# Recognizing a mixed helical surface: a nanobody against an HTH XRE-family like protein

An exposed helix offers a binder an awkward mixture of chemistry. Charged and polar side chains stand beside small apolar ones, so a partner must cover the apolar patches without taking water away from polar groups it cannot satisfy. A largely helical site on an HTH XRE-family like protein from Sulfobacillus thermotolerans posed this problem for a nanobody. All structures here were modelled, and every outcome reflects computed interface scores, not affinity measurements.

Target sequence: MADLHEAVQRVATLIDAAITARKDVSMNQIALYADVSNGYLSRIRRGMLSHPPSPEILKRLAPHLRVPYDELLRAAGYITSPRDIPEEMGVFLRAQRELADDDFRELVNYALYQLHKTQQKRESEVKA

Starting nanobody: EVQLVESGGGLVQAGGSLRLSCVASGITISGRRLAWYRQPPGNERDWVATILNSFTVYADSVKGRFTVSRDNAKNTLYLQMNSLEPEDTATYYCWDFNGDIWGQGTLVTVSS

Folding the sequences together gives this model.
Amino acid sequence: MADLHEAVQRVATLIDAAITARKDVSMNQIALYADVSNGYLSRIRRGMLSHPPSPEILKRLAPHLRVPYDELLRAAGYITSPRDIPEEMGVFLRAQRELADDDFRELVNYALYQLHKTQQKRESEVKA
Amino acid sequence: EVQLVESGGGLVQAGGSLRLSCVASGITISGRRLAWYRQPPGNERDWVATILNSFTVYADSVKGRFTVSRDNAKNTLYLQMNSLEPEDTATYYCWDFNGDIWGQGTLVTVSS
Repeated sequence: MADLHEAVQRVATLIDAAITARKDVSMNQIALYADVSNGYLSRIRRGMLSHPPSPEILKRLAPHLRVPYDELLRAAGYITSPRDIPEEMGVFLRAQRELADDDFRELVNYALYQLHKTQQKRESEVKA
Repeated sequence: EVQLVESGGGLVQAGGSLRLSCVASGITISGRRLAWYRQPPGNERDWVATILNSFTVYADSVKGRFTVSRDNAKNTLYLQMNSLEPEDTATYYCWDFNGDIWGQGTLVTVSS
């Protein structure tokens, strides 16, 4: 399947739209602020990469594109759309509405803990 | 020869709806990055929405009101515009990113 190619094109589409919407800064200024080269950002927005930019590159770009980091990750295929897991997301949203603030905060803290563990495992496997 | 031809523009009252069409010839729209732009009177062209297959991105000013879609069998790109406001008055263009081809535009006028 051409899933990587589609991910490259989705990220390109999203990033190009974000840059085009920014009337107040140029692409070169965004590249400067995100600490990526002008040429690399140009290739990203044109869909010319062989694979999507890394999560670290997307994280650096997000604040300067004014696009949420999770949306960039989703376009690149690193995370799943909420719509792809509607039951679990529905439970979480219901918990936000129905739990006491302290109980919901505890739920959020546990989720953050699990995300941290997952990131550490990924980094260990890549380096191994 | 590659051509994009917009249609469906007209006069509509605020709160109304219109559906624009962009028929392509000389290319197959499947797999292409296609966009809608608009040019308000006396102003520059502004980006409205982009579509790549089923992946869509919208300008903040039109989110929730406009929907872009495509029909590959008819080789046609659509823009469904709901809850129209006077600020939506513009000439609307479709654009093929891959070929850098613009249509000639279709005028939408939204009256109070």

Residues are numbered sequentially along each chain, not by an antibody scheme. A script chose the changes, and each mutant was built on and compared with the reference, the best design up to that point. The starting nanobody was the first reference.

## T50I+V57I

In the binder's CDR2, T50 lay against target T13, and V57 against target L14 and A17. Replacing both with isoleucine gave a large predicted loss, and the reference stood. The mutant could not be placed reliably on the target. The added bulk may have crowded the helix, although neither change was tested alone.

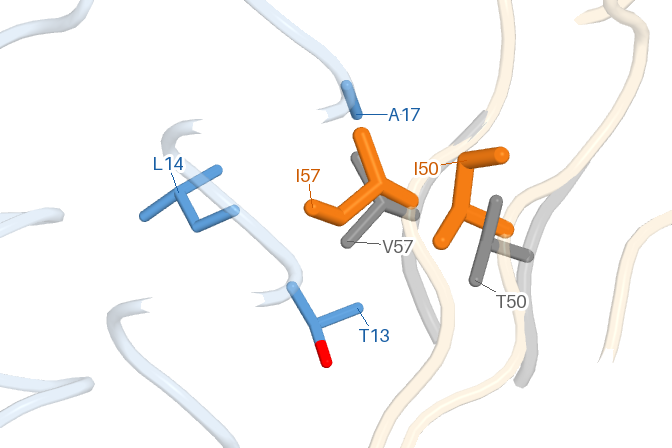
T50I+V57I overlaid on the reference pose near target T13, L14 and A17, with old side chains gray, new ones orange and target residues blue. The close-ups each come from a single predicted structure, whose polar contacts are dashed; only those that persist from model to model count as bonds in the text.

## R33F+V57S+F97Y

Binder R33, in CDR1, touched target A12, formed a salt bridge with D16, and hydrogen-bonded to T13 and the backbone of R45. Binder V57 covered target L14 and A17, while F97 in CDR3 only grazed target R46. Computed binding went down steeply, and no dependable complex emerged. Phenylalanine can supply neither arginine's charge nor its hydrogen bonds, which was one plausible cause.

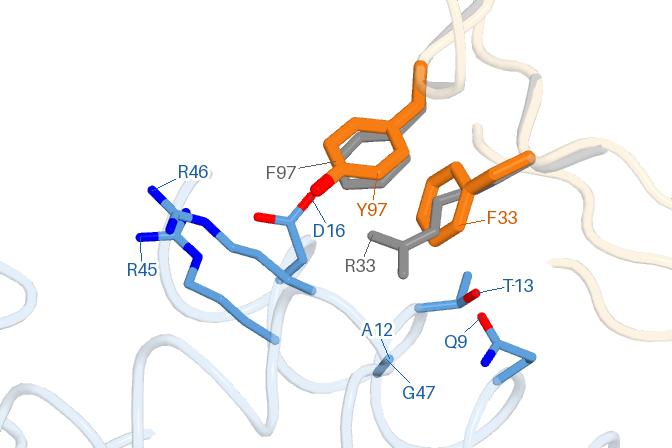
R33F and F97Y overlaid on the reference pose near target T13, D16, R45 and R46.

## L52A+F55Y

These changes fell in CDR2, where L52 met target Q9 and F55 rested across target R10, T13 and L14. The mutant was predicted to bind far more weakly. Its placement was uncertain, but alanine probably left Q9 less covered, and tyrosine may have brought a hydroxyl into apolar surroundings.

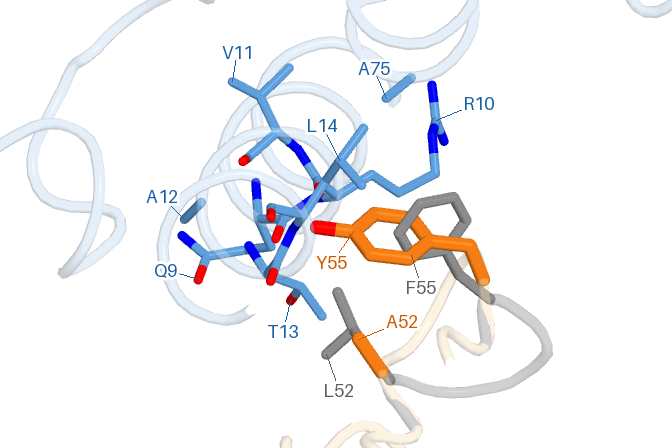
L52A+F55Y overlaid on the reference pose near target Q9, R10, T13 and L14.

## L52Y+F55Q+F97E

Binder L52 had touched target Q9, F55 had spanned R10, T13 and L14, and F97 had brushed R46. The combination was predicted to be strongly deleterious, with no trustworthy binding geometry. Losing the ring at 55 may have mattered, but the result gave no separate verdict on tyrosine at 52 or glutamate at 97.

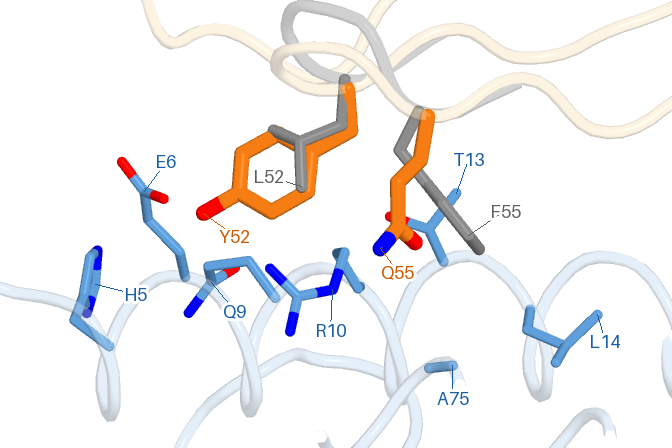
L52Y and F55Q overlaid on the reference pose near target E6, Q9, R10 and L14.

## F55S+V57Y

Binder F55 and V57 shared target L14, with F55 also reaching R10 and T13, and V57 reaching A17. This mutant was far inferior by the score, and its contacts could not be assigned with confidence. Shrinking one side chain while enlarging the other probably spoiled the fit around L14.

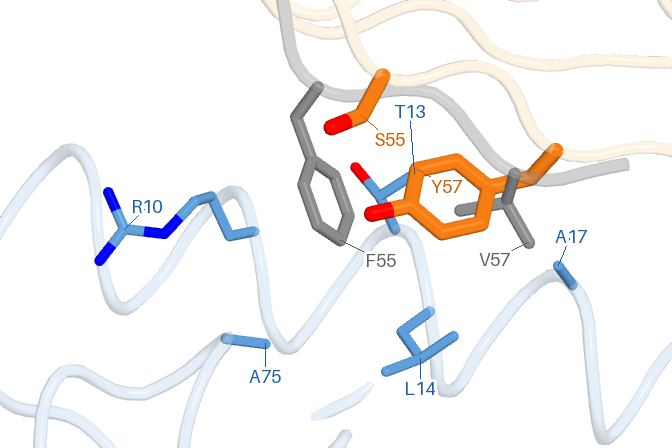
F55S+V57Y beside target R10, T13, L14 and A17.

## F55Y+F97G

Here the binder's ring over target R10, T13 and L14 gained a hydroxyl, and the ring skimming target R46 was removed. A large predicted loss followed, without a reliable pose. The cost could have come from the new polar group, from a more flexible CDR3, or from both.

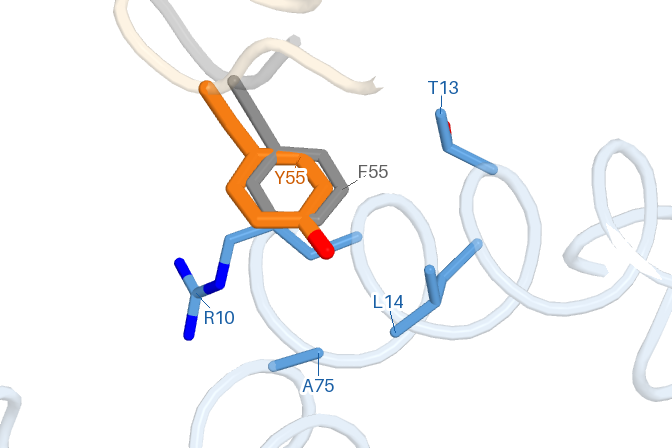
F55Y beside target R10, T13, L14 and A75.

## L52G+F55Y+T56I

All these changes lay in CDR2. L52 had contacted target Q9 and F55 the target's R10, T13 and L14, whereas T56 had no lasting partner. Computed binding fell sharply, and the model found no convincing arrangement. Glycine may have both uncovered Q9 and loosened the loop, though its share could not be separated from the others.

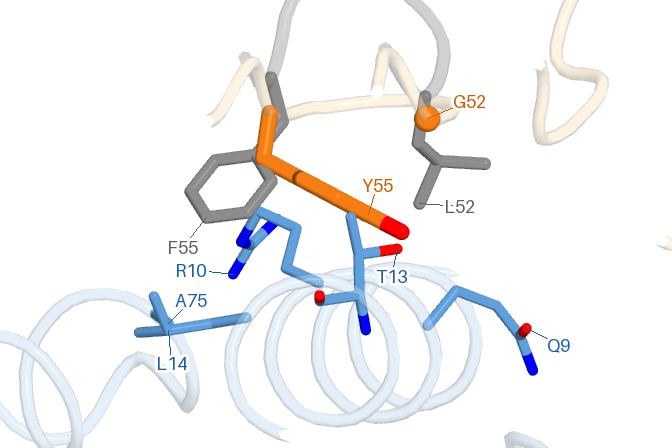
L52G and F55Y overlaid on the reference pose near target Q9, R10, T13 and L14.

## R32N+L52F+G99S

Of these binder residues, only L52 had a steady partner, target Q9. R32 in CDR1 and G99 in CDR3 had none. The mutant was predicted to bind much more tightly and became the reference.

F52 kept the contact with Q9 and extended to target E6, while neighbouring binder N53 gained a hydrogen bond to E6. In this design binder F55 also touched target A75. A broad ring plausibly covered side chains on successive helical turns better than leucine had. N32 and S99 made no steady contact, but indirect contributions from them could not be excluded.

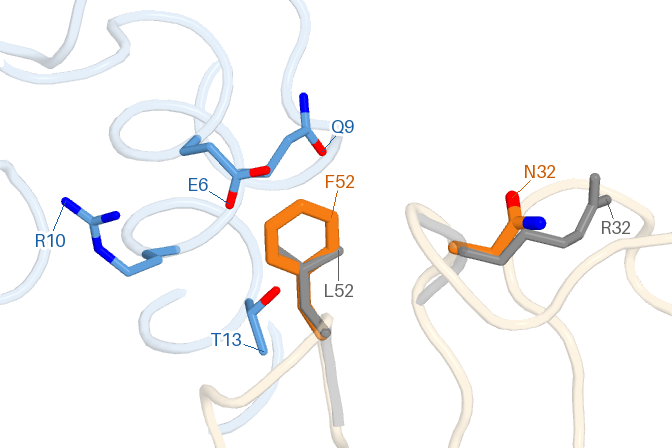
R32N and L52F with target E6, Q9, R10 and T13.

## N53S+F55Y

In the new reference, binder N53 hydrogen-bonded to target E6, and F55 lay against R10, T13, L14 and A75. The pair of changes was predicted to be highly deleterious and left the binding mode unresolved. Serine may have been too short to reach E6, and the hydroxyl at 55 may have added its own penalty.

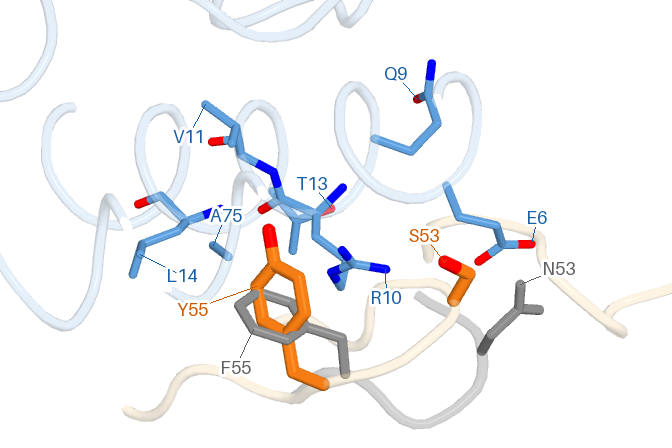
N53S+F55Y overlaid on the reference pose near target E6, R10, L14 and A75.

## R33V+V57D

Binder R33 lay along target A12 and T13 and made polar links to D16 and the R45 backbone. Binder V57 covered target L14 and A17. Computed binding dropped far below that of the reference, with no credible pose. Valine could not keep the salt bridge, and aspartate would have placed a charge against apolar side chains, so either change might have been enough.

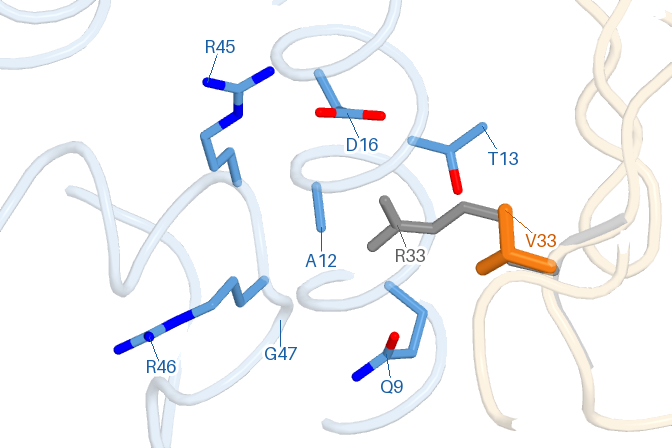
R33V overlaid on the reference pose near target A12, T13, D16 and R45.

## R33P+F52S+V57E

The binder residues replaced here spanned much of the site: R33 at target A12, T13, D16 and R45, F52 at E6 and Q9, and V57 at L14 and A17. The predicted loss was large, and the mutant had no well-defined position on the target. Removing a positive charge and a ring while adding an acid at an apolar patch offered several likely causes.

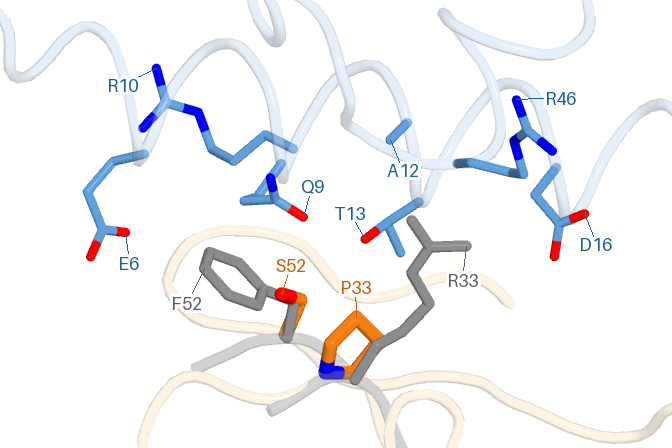
R33P and F52S overlaid on the reference pose near target E6, Q9, T13 and D16.

## I29L+F52Y

Binder I29, in CDR1, had no persistent target contact, and F52 rested against target E6 and Q9. Computed binding went up, and both changes were carried into the next reference.

Y52 preserved the ring's contacts and added a hydrogen bond to E6, while L29 remained without a steady partner. A hydroxyl donating to a nearby carboxylate was the likeliest explanation, although F52Y was not tested alone. Tyrosine had also appeared at this position in L52Y+F55Q+F97E, which suggested that the accompanying changes had driven that loss.

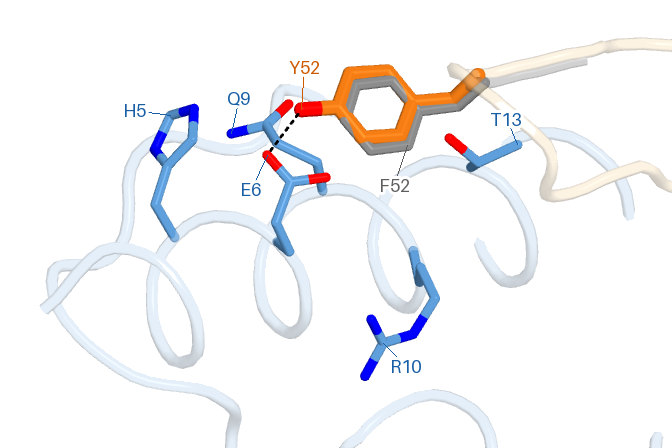
F52Y beside target E6, Q9 and R10.

## R33F+F55H+F97L

Binder R33 still met target A12, T13, D16 and the R45 backbone, and F55 covered R10, T13, L14 and A75. Binder F97 by now rested against target R46. By the score the mutant was greatly inferior, and no reliable complex was obtained. The missing salt bridge and the smaller, more polar ring at 55 were both reasonable suspects.

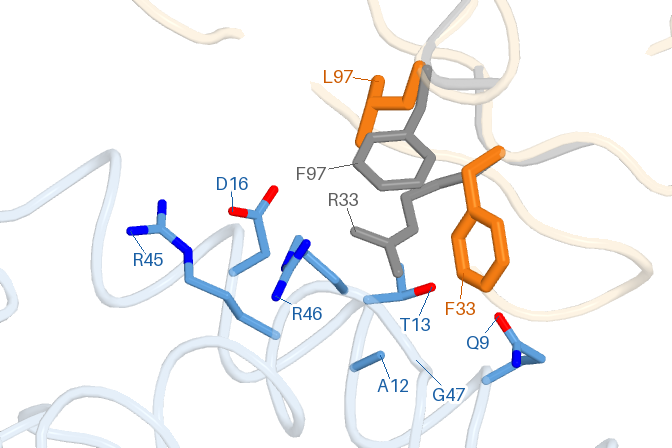
R33F and F97L overlaid on the reference pose near target T13, D16, R45 and R46.

## F55Y+V57T+F97W

These conservative changes altered binder F55 (at target R10, T13, L14 and A75), V57 (at L14 and A17) and F97 (at R46). Much weaker binding was predicted, and the pose became uncertain. Threonine nearly matches valine in shape, so the hydroxyls introduced around L14 may have been at fault, though the bulkier tryptophan could also have contributed.

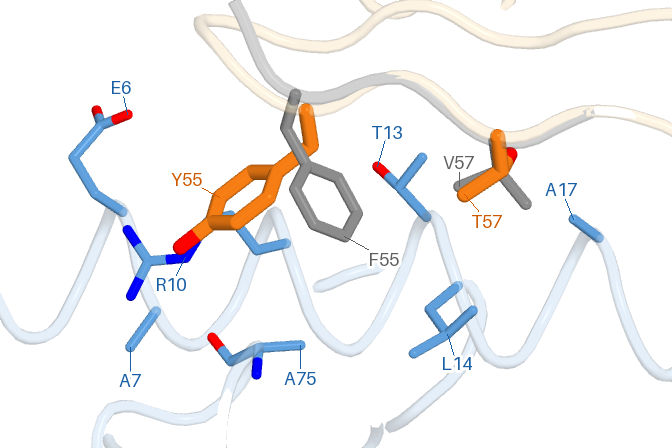
F55Y and V57T overlaid on the reference pose near target R10, L14, A17 and A75.

## Y52W+F55Q

Binder Y52 had touched target E6 and Q9 and hydrogen-bonded to E6, while F55 had covered R10, T13, L14 and A75. The result was a severe predicted loss with no dependable geometry. Tryptophan cannot place a donor where tyrosine does, and glutamine probably substituted poorly for a flat apolar ring.

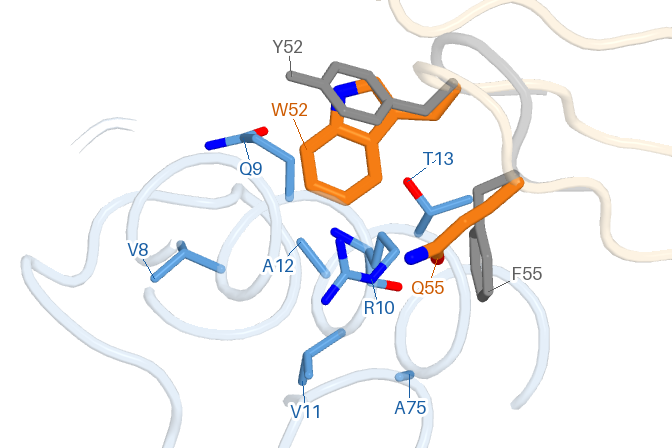
Y52W+F55Q overlaid on the reference pose near target Q9, R10, T13 and A75.

## T50S+Y52G+F55L

Each change shrank a CDR2 side chain: T50 at target T13, Y52 at E6 and Q9, and F55 at R10, T13, L14 and A75. Computed binding declined steeply, and the mutant could not be positioned confidently. The loop had probably lost too much contact surface. Whether leucine alone could serve at 55 remained open.

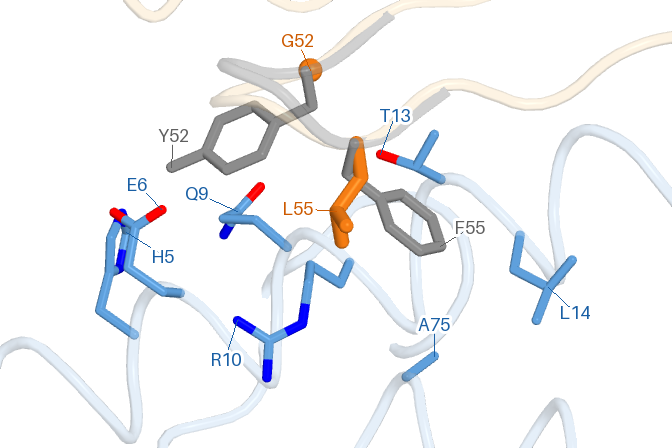
Y52G and F55L overlaid on the reference pose near target E6, Q9, T13 and L14.

## R33V+T50I+N53Q

Binder R33 and T50 both touched target T13, with R33 also engaging A12, D16 and the R45 backbone. Binder N53 hydrogen-bonded to target E6. These changes were predicted to be very deleterious, and the contacts could not be resolved. Besides the lost salt bridge, crowding at T13 or an overlong amide at 53 may have played a part.

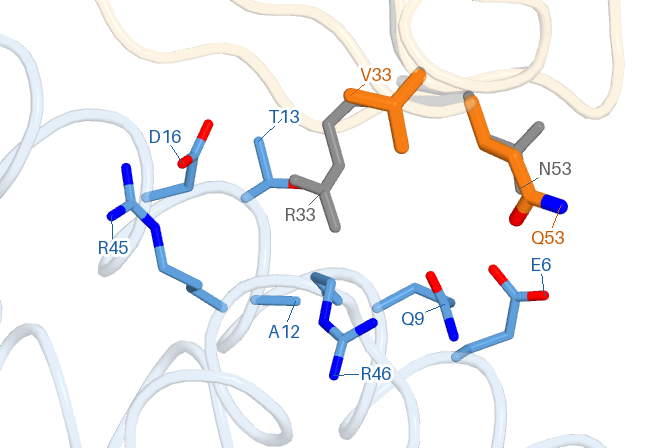
R33V and N53Q overlaid on the reference pose near target E6, T13, D16 and R45.

## F55Y+F97G, with Y52 present

This pair recurred on the newer reference, in which binder F55 met target R10, T13, L14 and A75, and F97 met R46. The mutant was predicted to bind more weakly and was not kept, though the loss was smaller than on the starting nanobody.

This time a pose was retained. Y55 still covered R10, T13 and L14 but no longer touched A75, and G97 made no steady contact. The backbone of the binder's own R45 gained a hydrogen bond to target K23. The contacts lost at A75 and R46 probably outweighed it, while the additional links to E6 may have helped hold the complex in place.

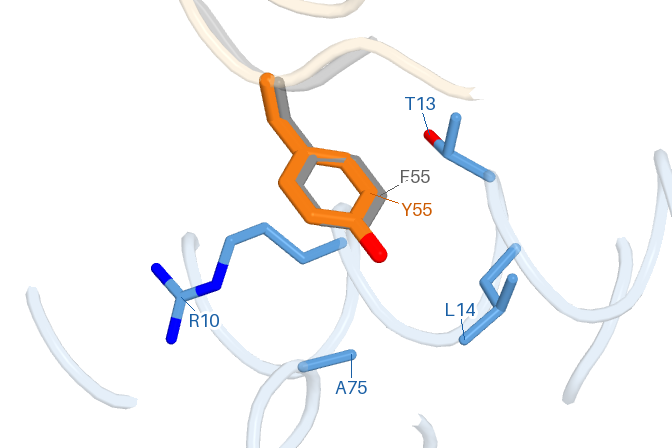
F55Y beside target R10, T13, L14 and A75.

## What the target asks of a binder

The best design overall was the I29L+F52Y mutant, which differed from the start by I29L+R32N+L52Y+G99S. It was predicted to bind far more tightly than the starting nanobody, with a confidently modelled interface.

Final nanobody: EVQLVESGGGLVQAGGSLRLSCVASGITLSGNRLAWYRQPPGNERDWVATIYNSFTVYADSVKGRFTVSRDNAKNTLYLQMNSLEPEDTATYYCWDFNSDIWGQGTLVTVSS

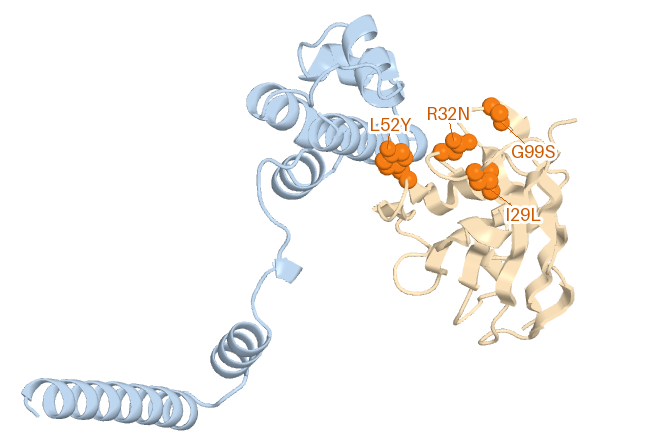
The final complex, with the target pale blue, the binder pale orange and side chains that differ from the start as orange spheres.

The predictions favored a binder that followed the helix's changing chemistry. At target E6 and Q9, they favored an aromatic ring at binder position 52, preferably tyrosine, with N53 as a further hydrogen-bond donor. Around target L14 they favored apolar side chains, F55 and the compact V57, with the small T50 against T13. A long, positively charged R33 reached both target D16 and the R45 backbone, and F97 lay against R46. In the framework, W47 covered target A17, T20 and A21, and D46 formed a salt bridge with K23, but neither was varied.

The predictions disfavored mutants that replaced R33, shrank residue 52, or brought polarity, charge or extra bulk to positions 55 and 57. Because every mutant combined changes, these preferences remained inferences. The most useful contrast lay between two phenylalanine-to-tyrosine changes: a hydroxyl at 52, where it found a carboxylate, accompanied a predicted gain, whereas a hydroxyl at 55, beside L14 and A75, accompanied a predicted loss every time.